Tuning a nanobody against a MORN repeat protein

The starting design is a 113-residue nanobody that sits against a largely loop-built surface of a MORN repeat variant from Flavobacteriaceae. All structures and binding effects described here come from computer prediction, with nothing measured at the bench.

The target: MQQMPIQQHQFYIPTIKDTHEKFDIDRFQKNVKNERTIIEENNTIIEQIYFGGLLSHKEIIYYKNSPFRIIKLFYNNGNIQRKSVFFNYGNKGIEKGIWYEYDKEGKLIKETNYDEGYAFTWDDVLNYCVSNNIPITLGYQTTSTYDTSIERMHSKEFKRNVWKITYPDPTGVGTGKGFPLEVKILDGNTGKVLDTQKGGVLEPREN

The starting nanobody: QVQLQESGGGLVQAGGSLRLSCAASGNIFLLGYMGWYRQAPGKEREFVAAIVNFGQIIYADSVKGRFTISRDNAKNTVYLQMNSLKPEDTAVYYCASNFGRYWGQGTQVTVSS

Computed backbone of the complex, before any changes:
Amino acid sequence: MQQMPIQQHQFYIPTIKDTHEKFDIDRFQKNVKNERTIIEENNTIIEQIYFGGLLSHKEIIYYKNSPFRIIKLFYNNGNIQRKSVFFNYGNKGIEKGIWYEYDKEGKLIKETNYDEGYAFTWDDVLNYCVSNNIPITLGYQTTSTYDTSIERMHSKEFKRNVWKITYPDPTGVGTGKGFPLEVKILDGNTGKVLDTQKGGVLEPREN
Amino acid sequence: QVQLQESGGGLVQAGGSLRLSCAASGNIFLLGYMGWYRQAPGKEREFVAAIVNFGQIIYADSVKGRFTISRDNAKNTVYLQMNSLKPEDTAVYYCASNFGRYWGQGTQVTVSS
């Protein structure tokens, strides 16, 4: 049986660092409309949202060629509280990499490595998706049940960490009842395909 | 939200060519899937061609070798070059994003024998 070659994905992978940051309140206030502002730059969109209270501002950074977004939370004195990266399309956002949390004075107080236990990495999963024509939604878009969903969990059935990829059939035809879907379950450390599920549909929904 | 507009349809003799365009606008940073579908009178809508992710291309068997899909990312436009047209290619052609989450209005292609 002939194997398909593995294709390298070309998605931009945003990174975050454990450095101190301060929210630019003056820039926000010059652009704010209804407690929210959108800043468009060449390959990014930055959404900033005011909530009030101790964690007063949230910043979400979207990238033209990435399925990942950066989410930053800020204290009401402007200091960074948390920096995080999410894969945030499909049914639920999922964590990527090391997240950083700070106290109100700007001191780093916590690092959490969400990739621990998964030797088959996000890059490997994305390479798998490209090699298998599994579509990945990019940039600043509203979420949709038709978006590919990537999850990870400890599977009781397979007794190991797994990746679960739920995606529309790339040659499928949508109907009023929904769009054909497939599911792949991959070993979290080797990427071996443990299961393929067919016959489901992604149902359309109003946002 | 994404808005899609097809153009380039029309009447053409068998063996002829047409080029369809689908311009995308709205809140897009672009599209993990752009596809062409078609629907002839009294038939179900069927898949024609798609561009996935970074330019992986998929064709329906019935159009392979005759149709070419391409994309201009700077213009947010997808094209369908249709060559060697046959009467059975007669249909309304639809551009779709995200597997039919967003549809264009359709453009009529009529191929006379």

All three binding loops take part. In CDR1, F29 rests against target I45, K64, G139 and Y140. In CDR2, N53 hydrogen-bonds to the target backbone at I134 and I136, while F54 leans on target Q10 and F11. In CDR3, F99 covers a hydrophobic target patch of P135, P168, P170 and F179. The nanobody's framework joins in through Y37 and F47. Each mutant is built on the best design so far, and its edits carry forward only if it improves on that design.

According to the structural model, V52L decreases binding to the target. V52 in CDR2 only grazes target N133 and P135, and with leucine the binder has no reliable placement. The longer side chain may fit poorly in this setting, but that is a guess.

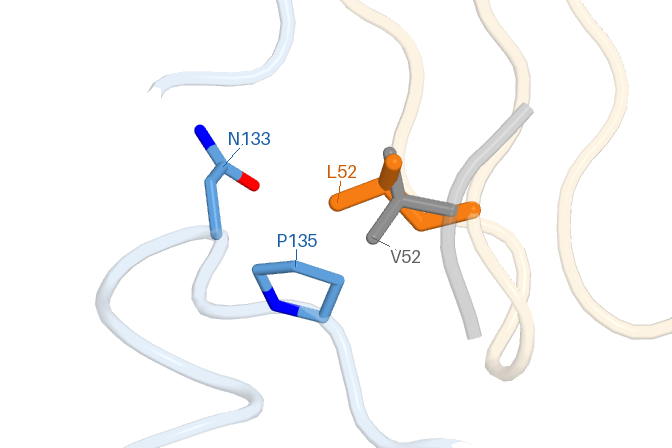
V52L beside target N133 and P135, with the old side chain in gray, the new one in orange and target residues in blue. Throughout, dashed lines are the polar contacts of just the one model drawn; the text follows the consensus of the predictions, so the two can differ.

The binder with F99W/G100S is predicted to underperform the starting design. These CDR3 edits put a larger ring where F99 covered the proline-rich patch, and a side chain where G100 had no lasting contact. No dependable pose emerges, and either edit could be responsible.

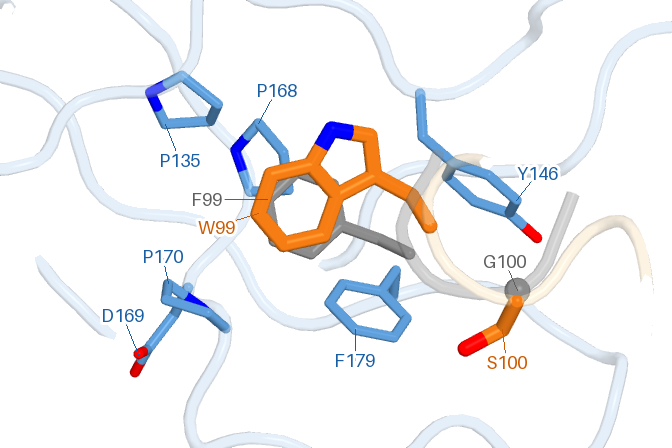
F99W/G100S with target P135, Y146, P168, P170 and F179.

Here L30G/F99P raises predicted binding sharply and becomes the best design so far. In CDR1, position 30 gives up a backbone hydrogen bond to target Q141, while P99 keeps the old contacts with target P135, P168 and F179. Target P170 now meets binder Y33 and accepts a backbone hydrogen bond from binder Y37, which leaves target G172. Smaller residues may let the nanobody settle differently, though neither edit can take the credit alone.

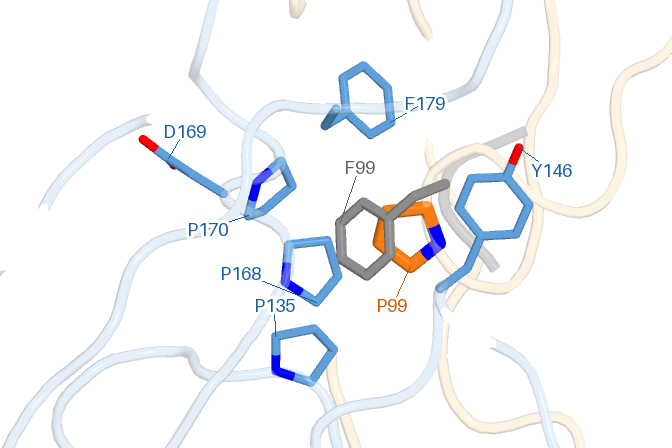
F99P with target P135, P168, P170 and F179.

In the model, F54V/P99F decreases binding. F54 in CDR2 lay against target Q10, F11, N65 and L138, whereas valine hardly reaches F11 and N65. The restored F99 covers its old patch, but binder Y37 loses its bond to target P170. Both losses are plausible causes.

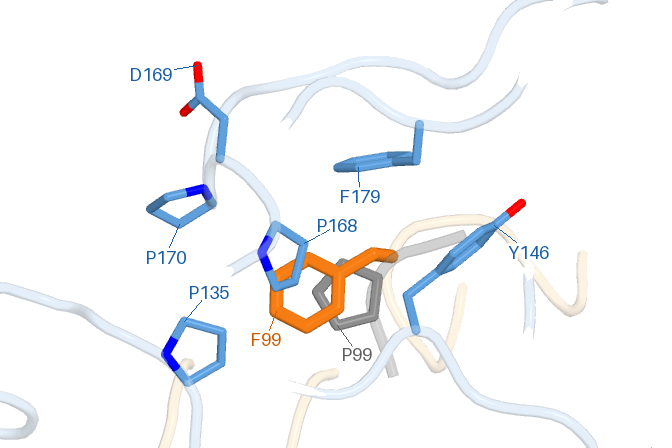
P99F among target P135, P168, P170 and F179.

The L31E mutant is expected to bind less well than the best design so far. L31 in CDR1 only brushed target Q141, and glutamate just skims K64, N65 and L138, forming no salt bridge with the lysine. Binder N53 also slips away from target F11 and I136, so the cost may be partly indirect.

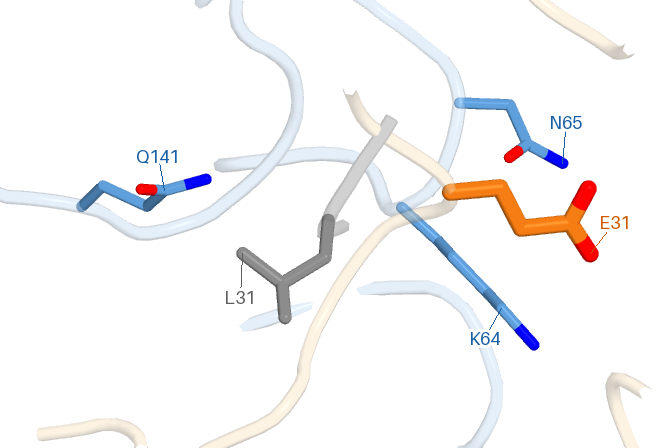
L31E near target K64, N65 and Q141.

Here N53F lowers computed binding a great deal. The CDR2 asparagine nestled against target F11 and I136 and hydrogen-bonded to the backbone of I134 and I136. A phenyl ring cannot make those bonds, which may be why the model cannot place this mutant with confidence.

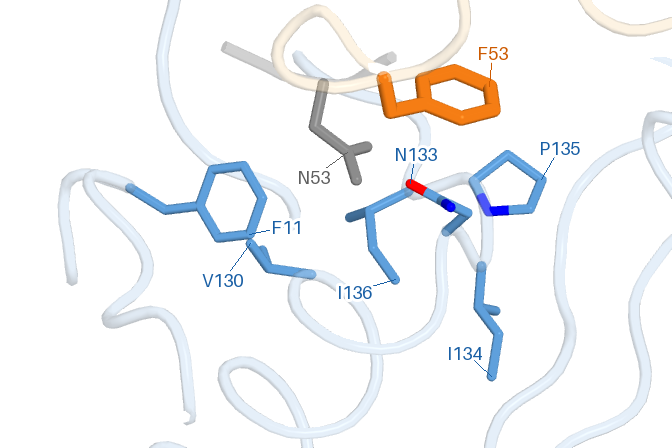
N53F with target F11, I134, P135 and I136.

According to the model, N53V decreases binding too. Valine holds no steady contact with the target, and neighboring binder V52 and F54 lose target P135 and N65, respectively. Since valine is close to asparagine in size, the missing amide looks like a better explanation than bulk alone.

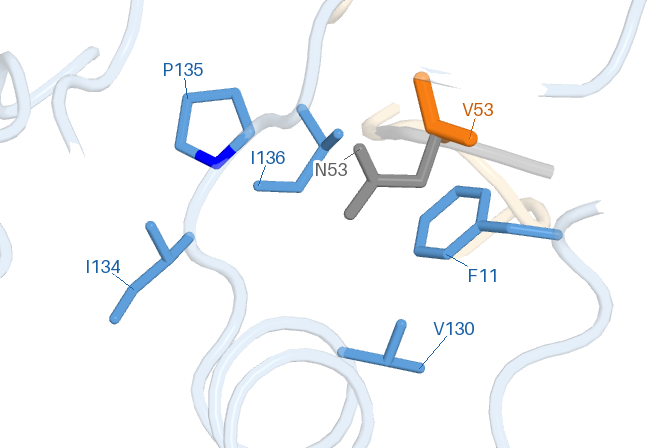
N53V with target F11, V130, I134, P135 and I136.

The binder with N27S/L31R is predicted to trail the best design so far. In CDR1, the shorter serine drops N27's hydrogen bond to the backbone of target Y140. Arginine offers little in return, just grazing target N65 and L138. The effects of the two edits cannot be separated.

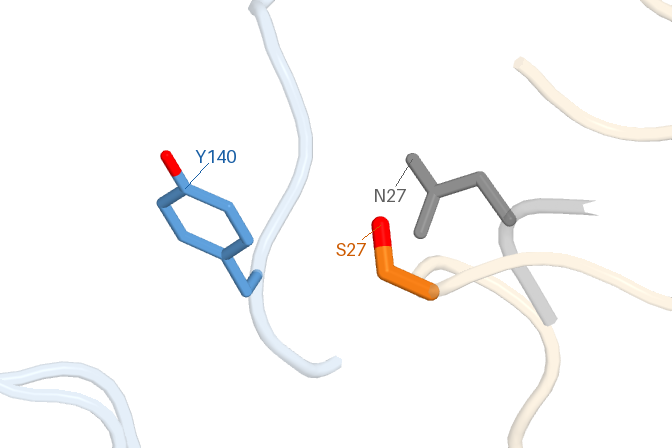
N27S beside target Y140.

Here N53Y lowers predicted binding. Tyrosine finds target L138 but gives up the backbone hydrogen bonds, and binder V52 comes away from target N133 and P135. Taken with phenylalanine and valine, this suggests that the site suits a compact side chain able to bond to exposed backbone.

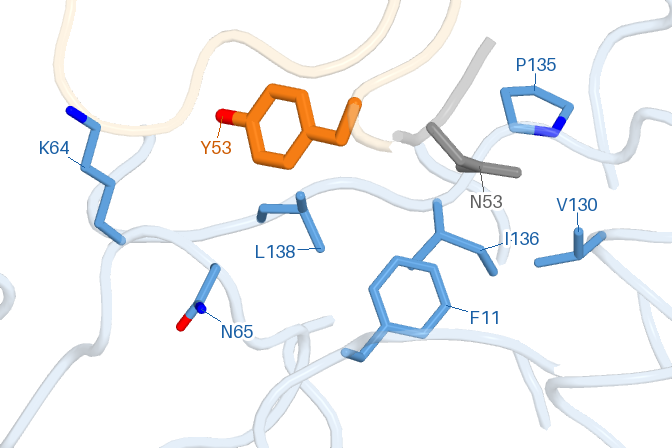
N53Y with target F11, P135, I136 and L138.

In the structural model, G32D/R101W greatly decreases binding. R101 in CDR3 formed a salt bridge with target D147, hydrogen-bonded to T142 and lay along S144 and Y146, while G32 in CDR1 sat just within reach of target L138. The mutant has no trustworthy pose. Losing the positive charge could hurt, as could crowding an aspartate against a leucine.

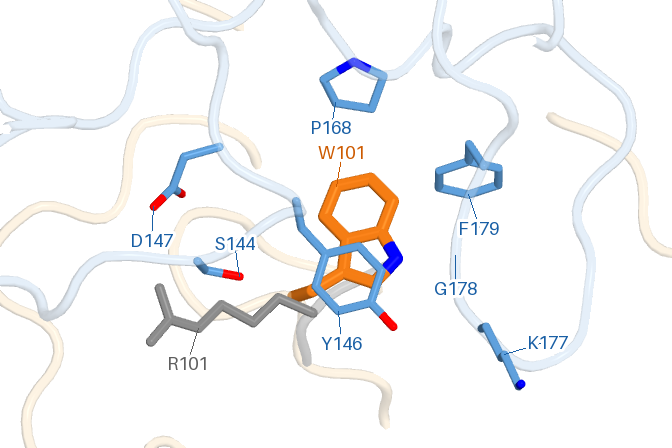
R101W laid onto the earlier design's pose, with target S144, Y146, D147 and F179.

The binder with I58V/G100K is predicted to fall far short of the best design so far. Valine in CDR2 keeps isoleucine's contact with target N133. Where G100 barely met the target, lysine hydrogen-bonds to the backbone of D169 and G172 and lies against P170 and F179. These added contacts do not explain the drop.

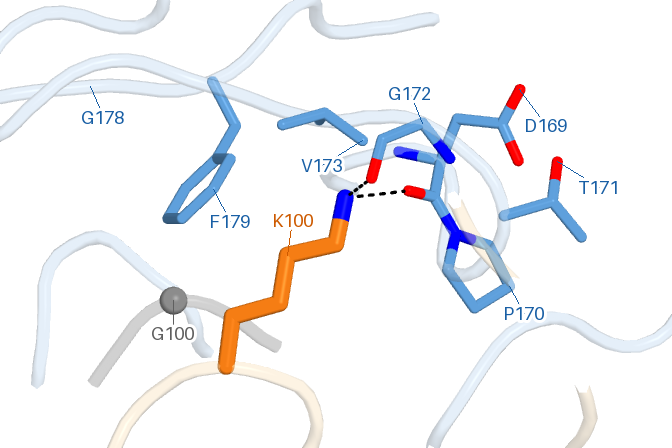
G100K with target D169, P170, G172 and F179.

Here F29Y lowers modelled binding. The CDR1 ring still touches target I45, K64, G139 and Y140, but no longer N43, T44 or Y63. Accommodating the added hydroxyl may shift it out of position.

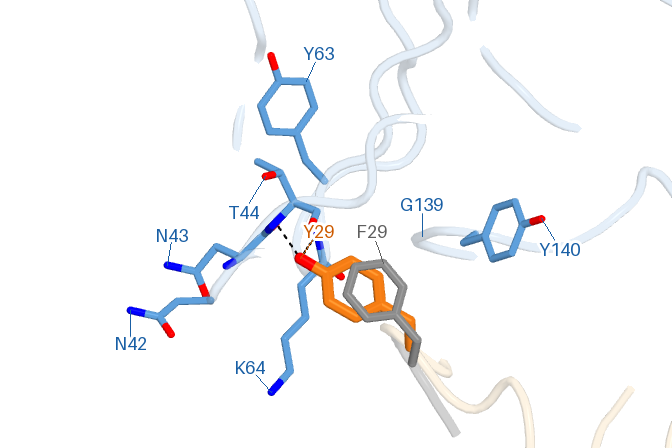
F29Y with target N43, T44, Y63, K64 and Y140.

According to the model, G32Q/Q56L decreases binding steeply. One edit puts a long side chain near target L138, and the other removes the CDR2 amide that rested on target V130. Without a reliable pose the cause stays open, although both mutants that replace G32 have fared badly.

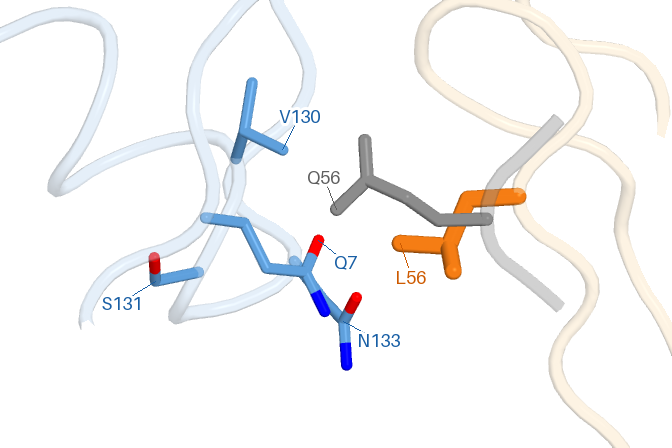
Q56L with target Q7, V130, S131 and N133.

The binder with L31T/Q56N is predicted to outbind the best design so far, and both edits carry forward. Where Q56 simply leaned on target V130, the shorter asparagine hydrogen-bonds to its backbone and to target Q7 and N133. T31 makes only glancing contact with target I136 and T137. The new polar network is the more visible explanation, but neither edit is tested alone.

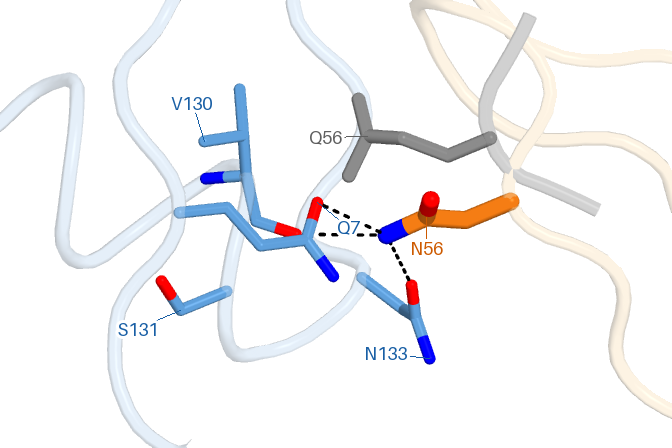
Q56N with target Q7, V130, S131 and N133.

Here V52L raises predicted binding and is kept, although the same edit hurt the starting design. Leucine sits on target N133 and P135, as valine by now did. Binder N53 shifts toward target L138 and loses its bond to I134, while framework W103 gains a backbone hydrogen bond to target N207. The local contacts do not explain the gain, but the intervening edits appear to have changed what fits here.

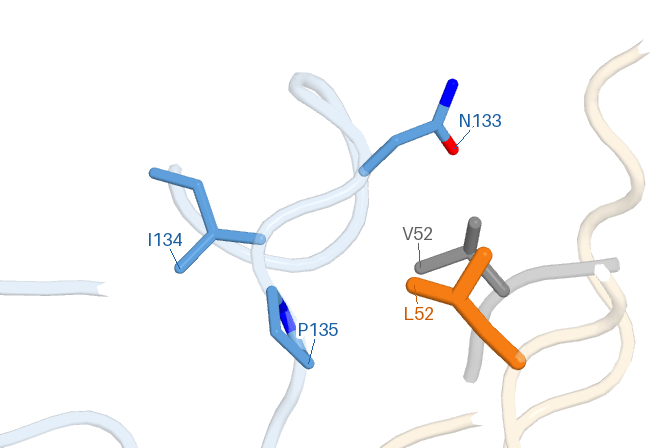
V52L with target N133, I134 and P135.

In the model, F29I leaves binding about the same, so F29 stays. By this stage its contact is a backbone hydrogen bond to target Q141, and isoleucine makes no lasting contact at all. The interface seems to depend little on this position now.

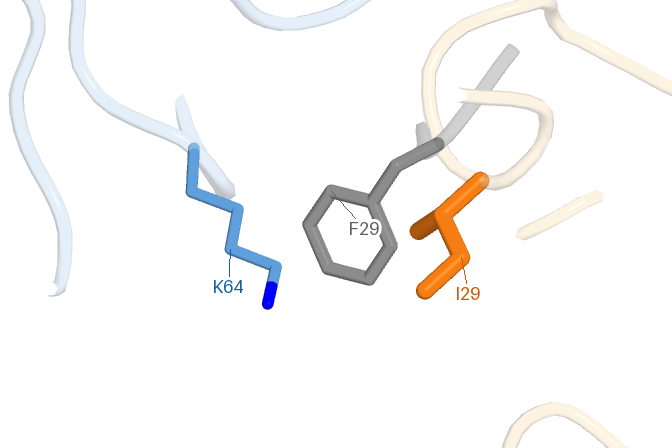
F29I near target K64, with the old binder laid onto the new pose.

The binder with Y33F is expected to outbind the best design so far, and replaces it. The CDR1 tyrosine touched target P135 and P170, and phenylalanine reaches P168 and F179 as well. Removing the hydroxyl probably lets the ring settle further onto this hydrophobic patch. CDR3 adjusts too: binder N98 trades a hydrogen bond with target D147 for contact with F179, and binder P99 moves from target F179 to D147.

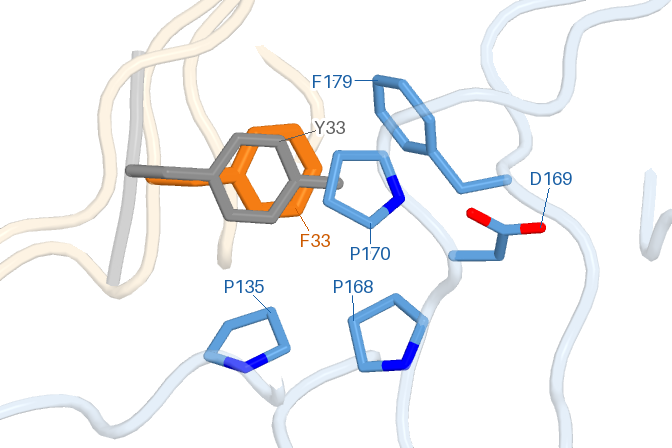
Y33F with target P135, P168, P170 and F179.

Here P99F keeps predicted binding roughly steady and is not adopted. Proline lay against target D147, and phenylalanine meets T145 instead of returning to the patch that binder F33 now covers. Binder N98 and R101 gain hydrogen bonds, but binder Y37 and N98 lose target F179, so the changes may cancel out.

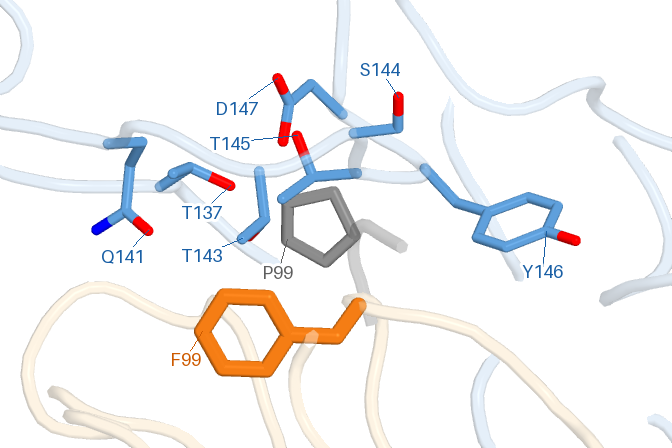
P99F with target T137, T145, Y146 and D147.

The best design overall carries L30G/L31T/Y33F/V52L/Q56N/F99P. It is predicted to bind far better than the start, and its interface is modelled with confidence.

Its sequence: QVQLQESGGGLVQAGGSLRLSCAASGNIFGTGFMGWYRQAPGKEREFVAAILNFGNIIYADSVKGRFTISRDNAKNTVYLQMNSLKPEDTAVYYCASNPGRYWGQGTQVTVSS

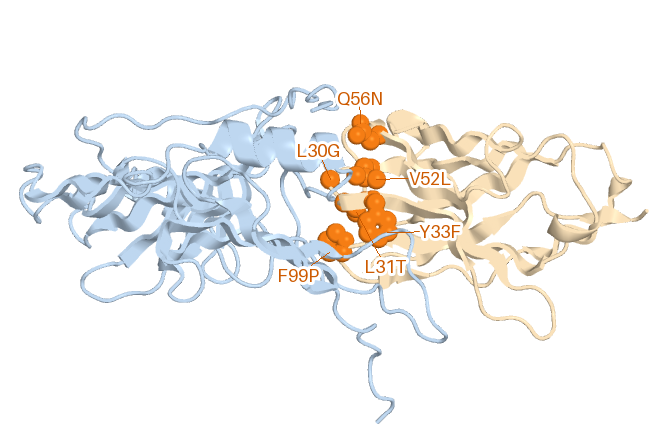
The final complex, with the target in pale blue, the binder in pale orange and side chains that differ from the start as orange spheres.

For this target, the predictions favor a binder that covers the patch of P135, P168, P170 and F179 with a nonpolar ring. Binder F33 does that job, flanked by framework Y37, F47 and W103. They also favor short amides at binder positions 53 and 56, bonding to the target backbone at I136 and V130, with hydrophobic binder L52, F54 and I58 around them. Binder G30, which pairs backbone to backbone with target L138, helps in combination with P99, though position 99 later tolerates phenylalanine. Leucine at 52 pays off only once other edits are in place.

The predictions argue against hydrophobic or aromatic replacements for binder N53 and against glutamate at 31. Larger residues at binder positions 32 and 100, and the loss of R101, also look risky, though that evidence comes only from paired edits.